Interviewer: Which surface of the target does this binder cover? The target is a Homeodomain-like domain, and the binder is a nanobody that reaches it mostly through its third loop, CDR3. Here are the starting sequences, each numbered sequentially along its own chain.

Target: MSNPKHDWYGHAVKQVKKYPDKLIAENTAQSALWMYAINKAIKQTEGMDNGEDRMKAVQLVYFEDRYTIAGAADKLGYAEMTIRRWLSAFANLAGEYAGY
Starting nanobody: QVQLQESGGGLVQPGGSLRLSCAASGFFSSLRLVGWFRQAPGKEREFVAASDRRGGSTNYADSVKGRFTISTDNAKNTVYLQMNSLNSGDTAVYYCAAAYFASPNYVGPGVFIYWGQGTQVTVSS

In silico complex, binder last:
């Protein structure tokens, strides 16, 4: 594991998995903050090397919440460690934009 | 990076029809929710229609239900809005929009990450 995880990382993953429908339905100040944070993370991730495939991984594993990391790795043609690293980076970025 | 470009707007008489197109470029295949919004002068942008490209579920604003139809051609990465029985209340700039994942029942613009530049529709007597 190349990046240490913050104690709020699990919370960020939970919020990302609610994006966007469940966050909108919650209709709180905190869920609105997470909508903003995740939208910022999306835009930044799109600009990175492999941004398109990074966002495909986020969509398959987090937003749709139907694929395991192994399943997404197979579908996209990457090593599992690569997908895991991309997903961790996304969740960390979302948490940072949310103020953690 | 996704880019959306609307076309098909123009001037039409009341009772007429228009078909709007929204051509997408970039990796649009990942974007599941598509929709149309419109903005008349001096008014806020309002929801018109949305569709889940994979499930086929749709949602329409009450003001256009029965007159407008959203559809997609996934092979061409294109979203359509067929507008029939047009009236002066339909005059607006129409925007195409897309999002990674959401139900078409959530019609607020905050769901949509990508937006086109808009195409003008004018219904005049």
């Amino acid at each position: 594991m190349s990046n240490p995880k913050h104690d709020w990382y699990g919370h960020a993953v939970k919020q990302v998995k609610k994006y966007p429908d469940k966050l909108i339905a919650e209709n709180t100040a905190q869920s609105a903050l997470w909508m903003y944070a995740i939208n910022k993370a999306i835009k930044q991730t799109e600009g990175m090397d492999n941004g398109e495939d990074r966002m495909k991984a986020v969509q398959l594993v987090y937003f749709e919440d139907r694929y395991t990391i192994a399943g997404a790795a197979d579908k996209l043609g990457y090593a599992e460690m690569t997908i895991r690293r991309w997903l961790s980076a996304f969740a960390n970025l979302a948490g940072e934009y949310a103020g953690y | 990076q996704v880019q959306l470009q609307e076309s098909g707007g123009g001037l039409v008489q009341p009772g007429g029809s228009l078909r709007l197109s929204c051509a997408a470029s970039g990796f649009f295949s990942s974007l599941r929710l598509v929709g149309w919004f419109r903005q008349a002068p001096g008014k806020e942008r309002e929801f018109v229609a949305a569709s889940d490209r994979r499930g086929g579920s749709t949602n329409y604003a009450d003001s256009v239900k029965g007159r407008f139809t959203i559809s997609t051609d996934n092979a061409k990465n294109t979203v359509y809005l067929q507008m029939n029985s047009l009236n002066s209340g339909d005059t607006a700039v129409y925007y195409c929009a897309a999002a990674y994942f959401a139900s078409p029942n959530y019609v607020g613009p905050g769901v949509f990450i990508y937006w086109g530049q808009g195409t003008q529709v004018t219904v005049s007597s």

Designer: It covers a mostly helical face. Greasy target residues I24, I42, M55 and F63 are interspersed with charged ones: D21, E46, E52 and E64 are acidic, K43, K56 and R66 basic. The binder's Y100, in CDR3, sits centrally, packing on I42, M55, Q59 and F63 and hydrogen-bonding to E46. Everything here, structures and binding effects alike, is computed rather than measured.

Interviewer: Round one puts a long, positively charged side chain in CDR3: A102K. What happens?

Designer: A102K is predicted to impair binding, so the starting design stays the reference. The binder's A102 makes only slight contact with target P20 and D21. The lysine has no reliably modelled position, so its contacts can't be read. A plausible reason is that a long, flexible chain is hard to settle where a tiny one fits.

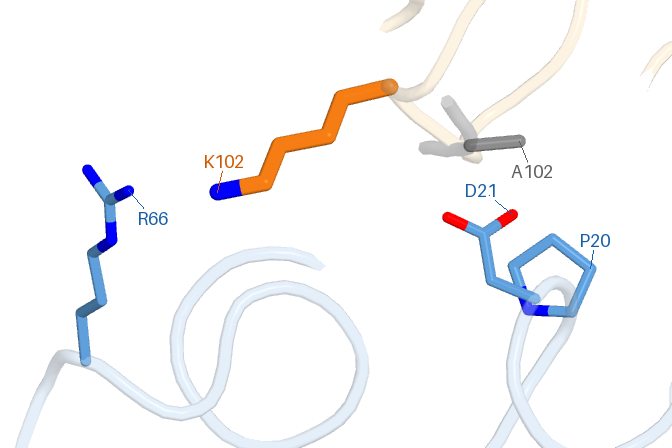
A102K laid onto the earlier design's pose, near target P20, D21 and R66; the old side chain is gray, the new one orange and the target residues blue. Each close-up shows one of several predicted models, with close polar atoms joined by dashes; the description keeps to bonds found in a majority of the models.

Interviewer: The next substitution, Y114F, removes just a hydroxyl near the end of CDR3. Does that matter?

Designer: Y114F is expected to reduce affinity, and the reference stands. The binder's Y114 packs against target E46 and hydrogen-bonds to it. Phenylalanine keeps the ring but cannot make that side-chain hydrogen bond, which probably explains the loss, although its own placement is uncertain.

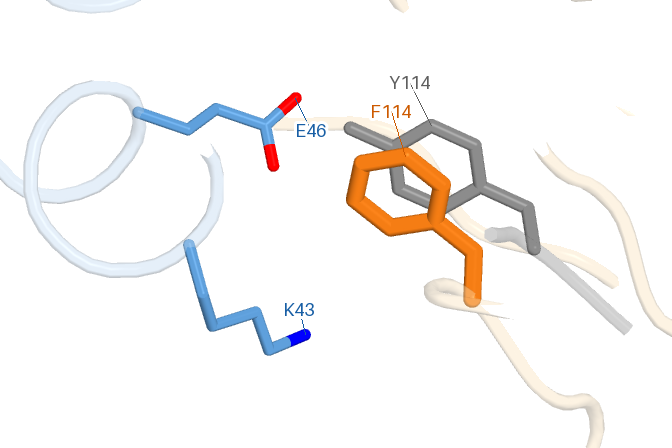
Y114F beside target K43 and E46.

Interviewer: Now CDR1, where S30L swaps a small polar residue for a greasy one.

Designer: S30L is predicted to improve binding and becomes the new reference. The binder's S30 offers a backbone hydrogen bond to target Q59. L30 loses that bond but packs on M55 and the chain of K56. The likely gain is greasy contact with M55. Nearby, the binder's F27 trades K56 for E46, and Y114 now packs on K43.

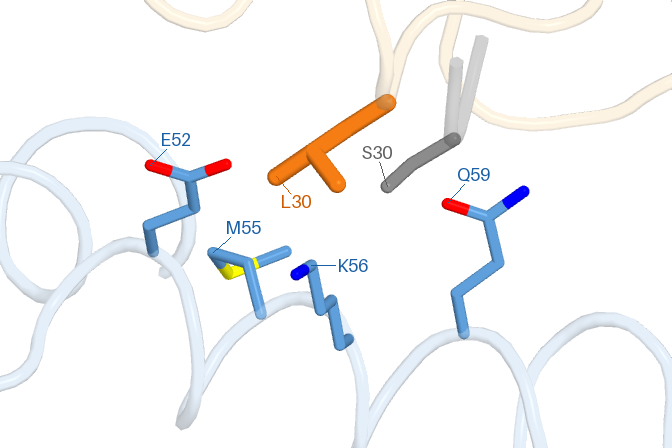
S30L facing target E52, M55, K56 and Q59.

Interviewer: What if the same position carries a charge instead, as in L30K?

Designer: L30K is expected to reduce affinity greatly, so L30 stays. The leucine's packing on target M55 and K56 is replaced by a lysine with no dependable pose. Lysine is a poor greasy partner for M55, and its charge matches that of K56; either could contribute.

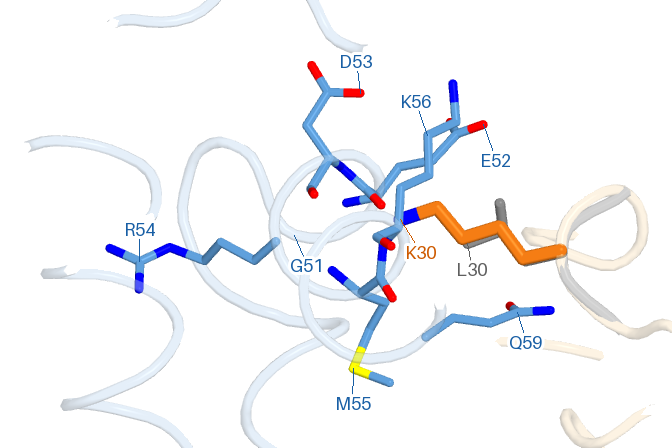
L30K laid onto the earlier design's pose, near target G51, E52, D53, R54, M55, K56 and Q59.

Interviewer: Let's go to the centre of the interface. Y100K places a positive charge near the target's acidic E46.

Designer: Y100K is predicted to impair binding severely, and the reference is unchanged. The binder's Y100 packs on target I42, M55 and F63 while hydrogen-bonding to E46. The lysine's position is unresolved. Even with an acid nearby, a flexible charged chain probably can't replace an aromatic ring among three greasy residues.

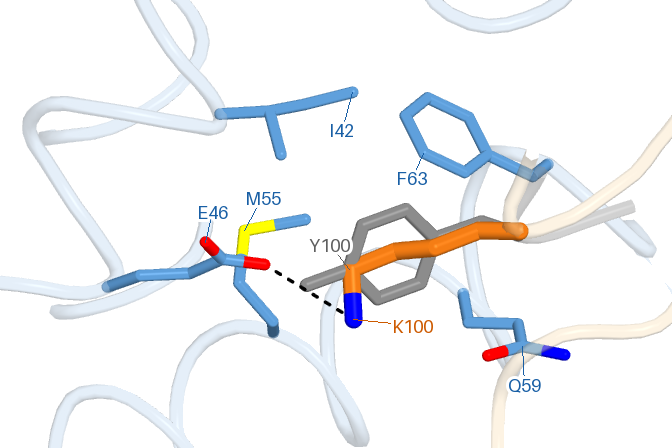
Y100K among target I42, E46, M55, Q59 and F63.

Interviewer: Arginine is flatter at its tip and can form several hydrogen bonds. Does Y100R fare differently?

Designer: Y100R is also expected to reduce affinity, though less drastically than lysine does, and Y100 remains. The same contacts with target I42, M55, F63 and E46 are at stake, and the arginine's pose is again unclear. The shared problem is probably the lost aromatic ring; the contacts don't show why arginine is the milder of the two.

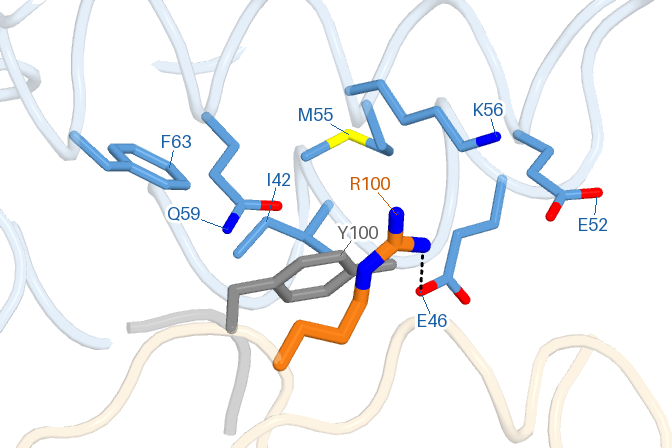
Y100R near target I42, E46, E52, M55, K56, Q59 and F63.

Interviewer: In CDR2, R54Y exchanges a charged residue for an aromatic one. What does it do?

Designer: R54Y is predicted to leave binding about the same, so it isn't carried forward. The binder's R54 forms a salt bridge with target E64 but also lies close to R66, which has the same charge. Y54 makes no lasting contact. Perhaps the attraction and repulsion largely cancel, so little is lost with the arginine.

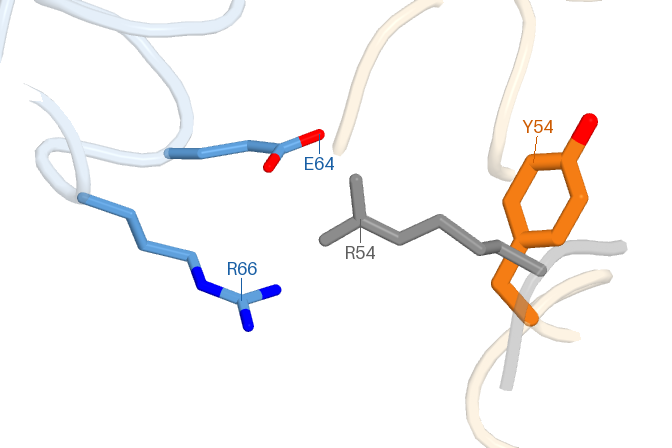
R54Y near target E64 and R66.

Interviewer: Back in CDR3, I113T replaces a greasy side chain with a smaller, more polar one.

Designer: I113T is expected to reduce affinity, and the reference holds. The binder's I113 packs on target N39 and I42, while the threonine can't be placed with confidence. Threonine is shorter and carries a hydroxyl, so it probably fills the space beside I42 less well.

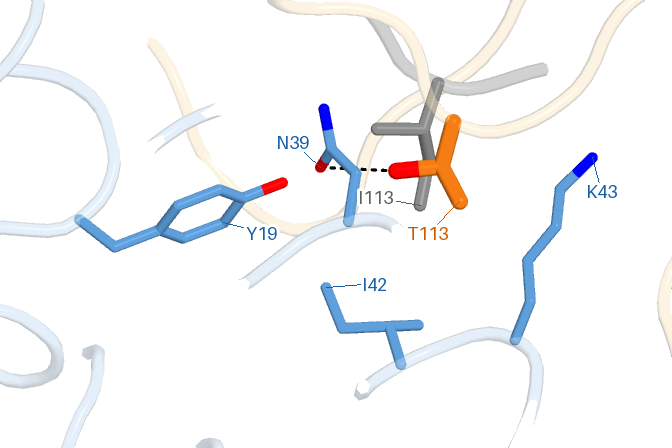
I113T near target Y19, N39, I42 and K43.

Interviewer: This round combines two CDR3 substitutions, F101Y/P104L. The first adds a hydroxyl to a ring; the second trades proline for leucine.

Designer: F101Y/P104L is predicted to improve binding greatly, and the pair becomes the reference. The binder's F101 packs on target F63; Y101 keeps that and also packs on E64. Position 104 has no lasting target contact before or after, while V111 gains packing on P20. A tyrosine can stay greasy towards F63 and be more at ease beside a charged residue, but the two changes arrive together, so neither can claim the gain.

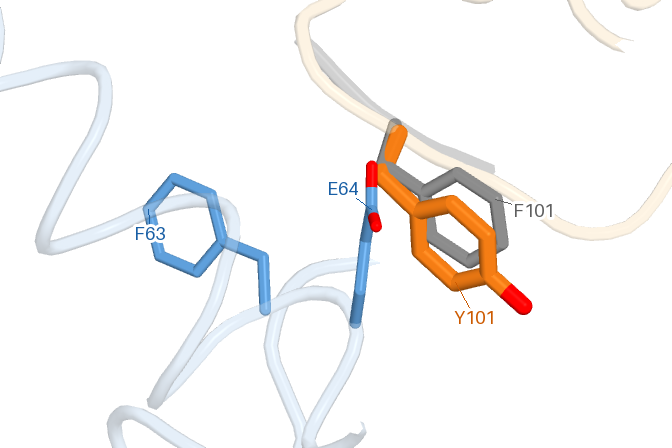
F101Y beside target F63 and E64.

Interviewer: Another pair, F27L/Y114R, trims an aromatic in CDR1 and places a positive charge opposite target E46.

Designer: F27L/Y114R is expected to reduce affinity greatly, so neither is kept. The binder's F27 packs on target E46, G51 and E52; L27 keeps only E52. R114 does form a salt bridge with E46, but the tyrosine's packing on K43 goes, as does a backbone hydrogen bond from the binder's Q1 to E46. The new salt bridge apparently doesn't repay the lost contacts, though the share of each substitution is unknown.

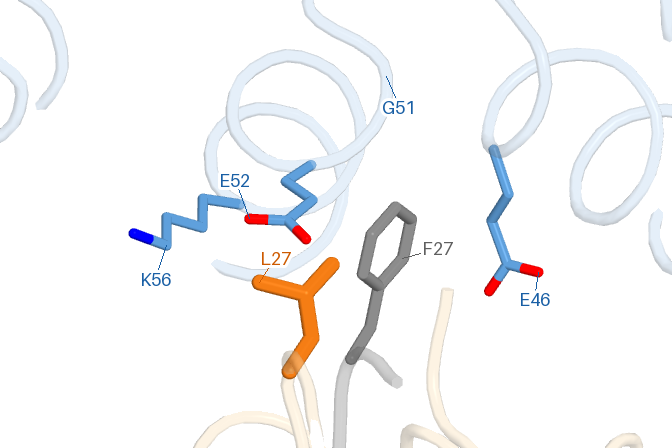
F27L near target E46, G51, E52 and K56.

Interviewer: And the opposite charge at that CDR3 position, Y114E, alone?

Designer: Y114E is predicted to impair binding severely, and Y114 stays. The glutamate gains a salt bridge with target K43 but sits close to E46, another acid, where the tyrosine had a hydrogen bond. The Q1 backbone bond to E46 is lost too. Repulsion from E46 probably outweighs the attraction to K43.

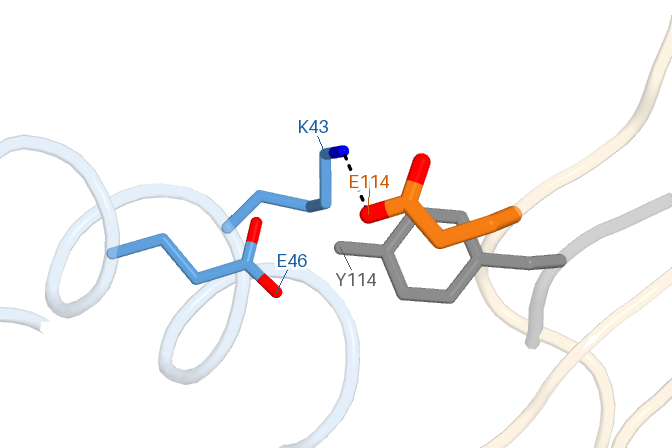
Y114E between target K43 and E46.

Interviewer: G108P, also in CDR3, replaces the most flexible residue with the most rigid.

Designer: G108P is expected to enhance affinity and joins the reference. Contacts explain little: the binder's G108 has no lasting target contact, and P108 only grazes I24. Proline may help by stiffening the loop, but that is a guess from general chemistry.

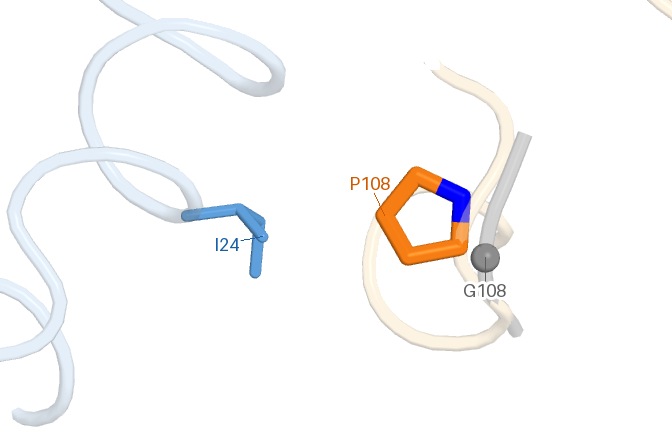
G108P near target I24.

Interviewer: A102K returns, now paired with a trimmed neighbour in the loop: A102K/V111A.

Designer: A102K/V111A is predicted to impair binding, and the reference is unchanged. This time K102 has a clear role, with a salt bridge to target D21 and packing on I24. Against that, A111 loses the valine's packing on P20, and contacts elsewhere disappear: Q1 with E46, L30 with E52, and Y101 with F63. One surface salt bridge probably can't offset so much lost contact, though the pair doesn't show which substitution costs more.

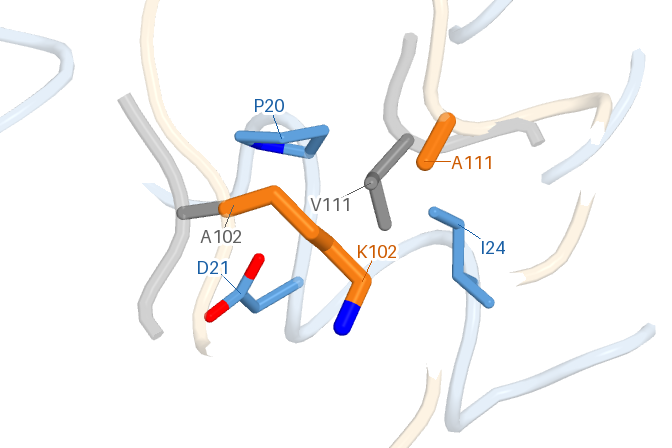
A102K/V111A near target P20, D21 and I24.

Interviewer: R32M/S103A takes a charge from CDR1 and a hydroxyl from CDR3.

Designer: R32M/S103A is expected to reduce affinity greatly, so both original residues stay. The binder's R32 has a salt bridge with target E64, despite the like charge of R66 close by; M32 only skims Q59 and E64. Position 103 keeps its hydrogen bond to D21, which comes from the backbone. L30 also loses its packing on M55. The missing salt bridge is a likely factor, but the pair leaves the blame undivided.

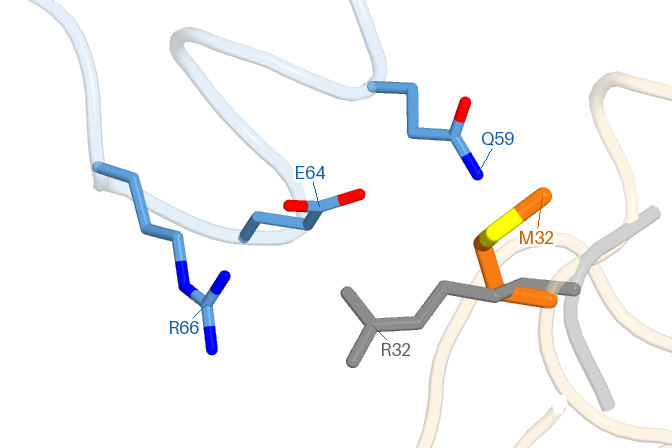
R32M, from the R32M/S103A pair, near target Q59, E64 and R66.

Interviewer: What does R32M do by itself?

Designer: R32M alone is predicted to impair binding, less severely than the pair, and R32 is retained. Here M32 packs properly on target Q59 and E64, yet the salt bridge with E64 is still gone. Methionine has no charge to offer that acid, which is probably the cost. So R32M accounts for at least part of the pair's loss; how S103A adds to it isn't visible in the contacts.

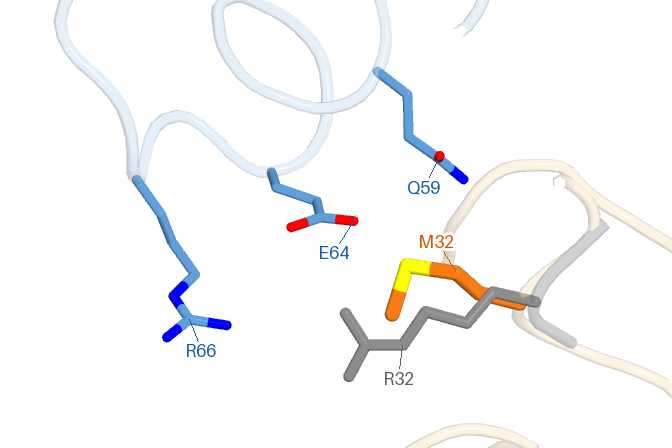
R32M alone, near target Q59, E64 and R66.

Interviewer: G110L puts a bulky greasy side chain in CDR3, near target I24 and M35.

Designer: G110L is expected to reduce affinity greatly, and the glycine stays. The leucine gets only slight contact with target A32, M35 and N39, while V111 loses its packing on P20 and Q1 its bond to E46. The added bulk probably disturbs the loop more than its greasiness helps.

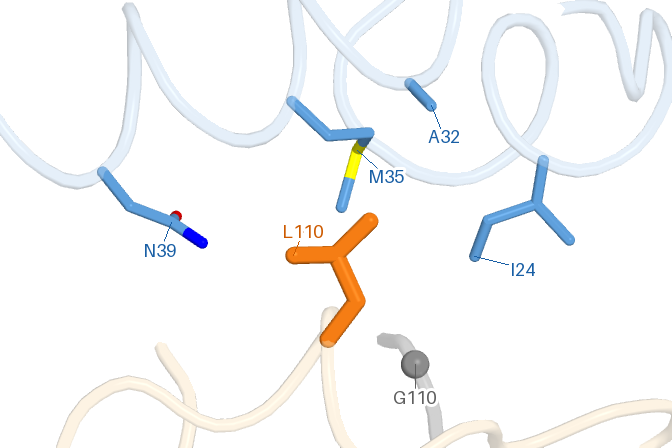
G110L near target I24, A32, M35 and N39.

Interviewer: Next, L30E/Y114F brings an acid to CDR1 and removes the CDR3 hydroxyl again.

Designer: L30E/Y114F is predicted to impair binding severely, so the reference stands. At stake are L30's packing on target E52, M55 and K56, its backbone bond to Q59, and Y114's contacts with K43 and E46. Neither new residue has a trustworthy pose. Glutamate is a poor greasy partner for M55, and phenylalanine can't restore the hydrogen bond to E46, but the two effects can't be separated here.

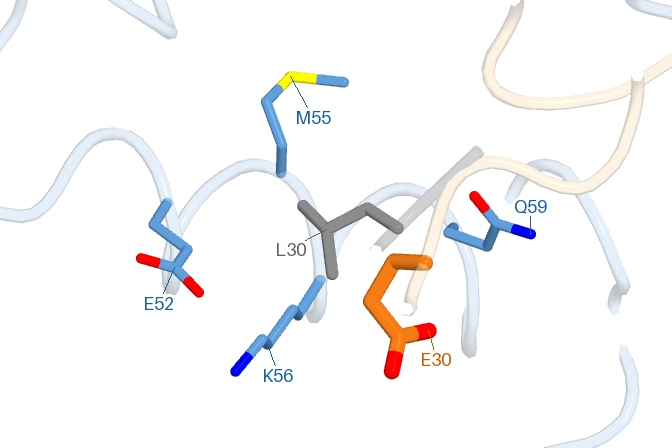
L30E, from the L30E/Y114F pair, near target E52, M55, K56 and Q59.

Interviewer: Which design comes out best overall?

Designer: The reference after G108P, which carries S30L, F101Y, P104L and G108P. It is predicted to bind far better than the starting design.

Final nanobody: QVQLQESGGGLVQPGGSLRLSCAASGFFSLLRLVGWFRQAPGKEREFVAASDRRGGSTNYADSVKGRFTISTDNAKNTVYLQMNSLNSGDTAVYYCAAAYYASLNYVPPGVFIYWGQGTQVTVSS

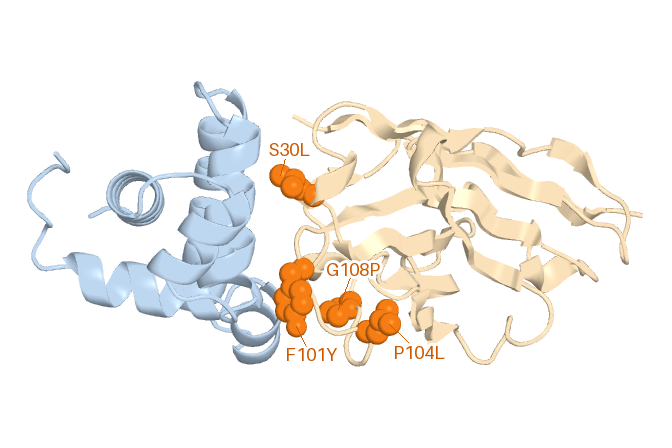
The whole final complex, target pale blue and nanobody pale orange, with the side chains that differ from the start as orange spheres.

Interviewer: So what does this target want from a binder?

Designer: The predictions favor an aromatic, hydrogen-bonding centre. Y100 should stay tyrosine, filling the space between target I42, M55 and F63 while reaching E46; lysine and arginine both fail there. Y114 also needs its ring and hydroxyl together, since phenylalanine and glutamate each lose out alone, and arginine does so in a pair.

Around that centre, position 30 favors a greasy side chain against M55: leucine beats serine and lysine, and glutamate fails in company. Position 113 favors isoleucine over threonine. R32 is worth keeping for its salt bridge with E64, whereas R54 looks replaceable. Tyrosine at 101 is promising, but its gain is shared with P104L.

In CDR3, the predictions favor proline at 108 and glycine at 110, and they count against lysine at 102, even when it reaches D21. The broader caution is that a new salt bridge on this charged surface is no bargain if it costs packing or places like charges together.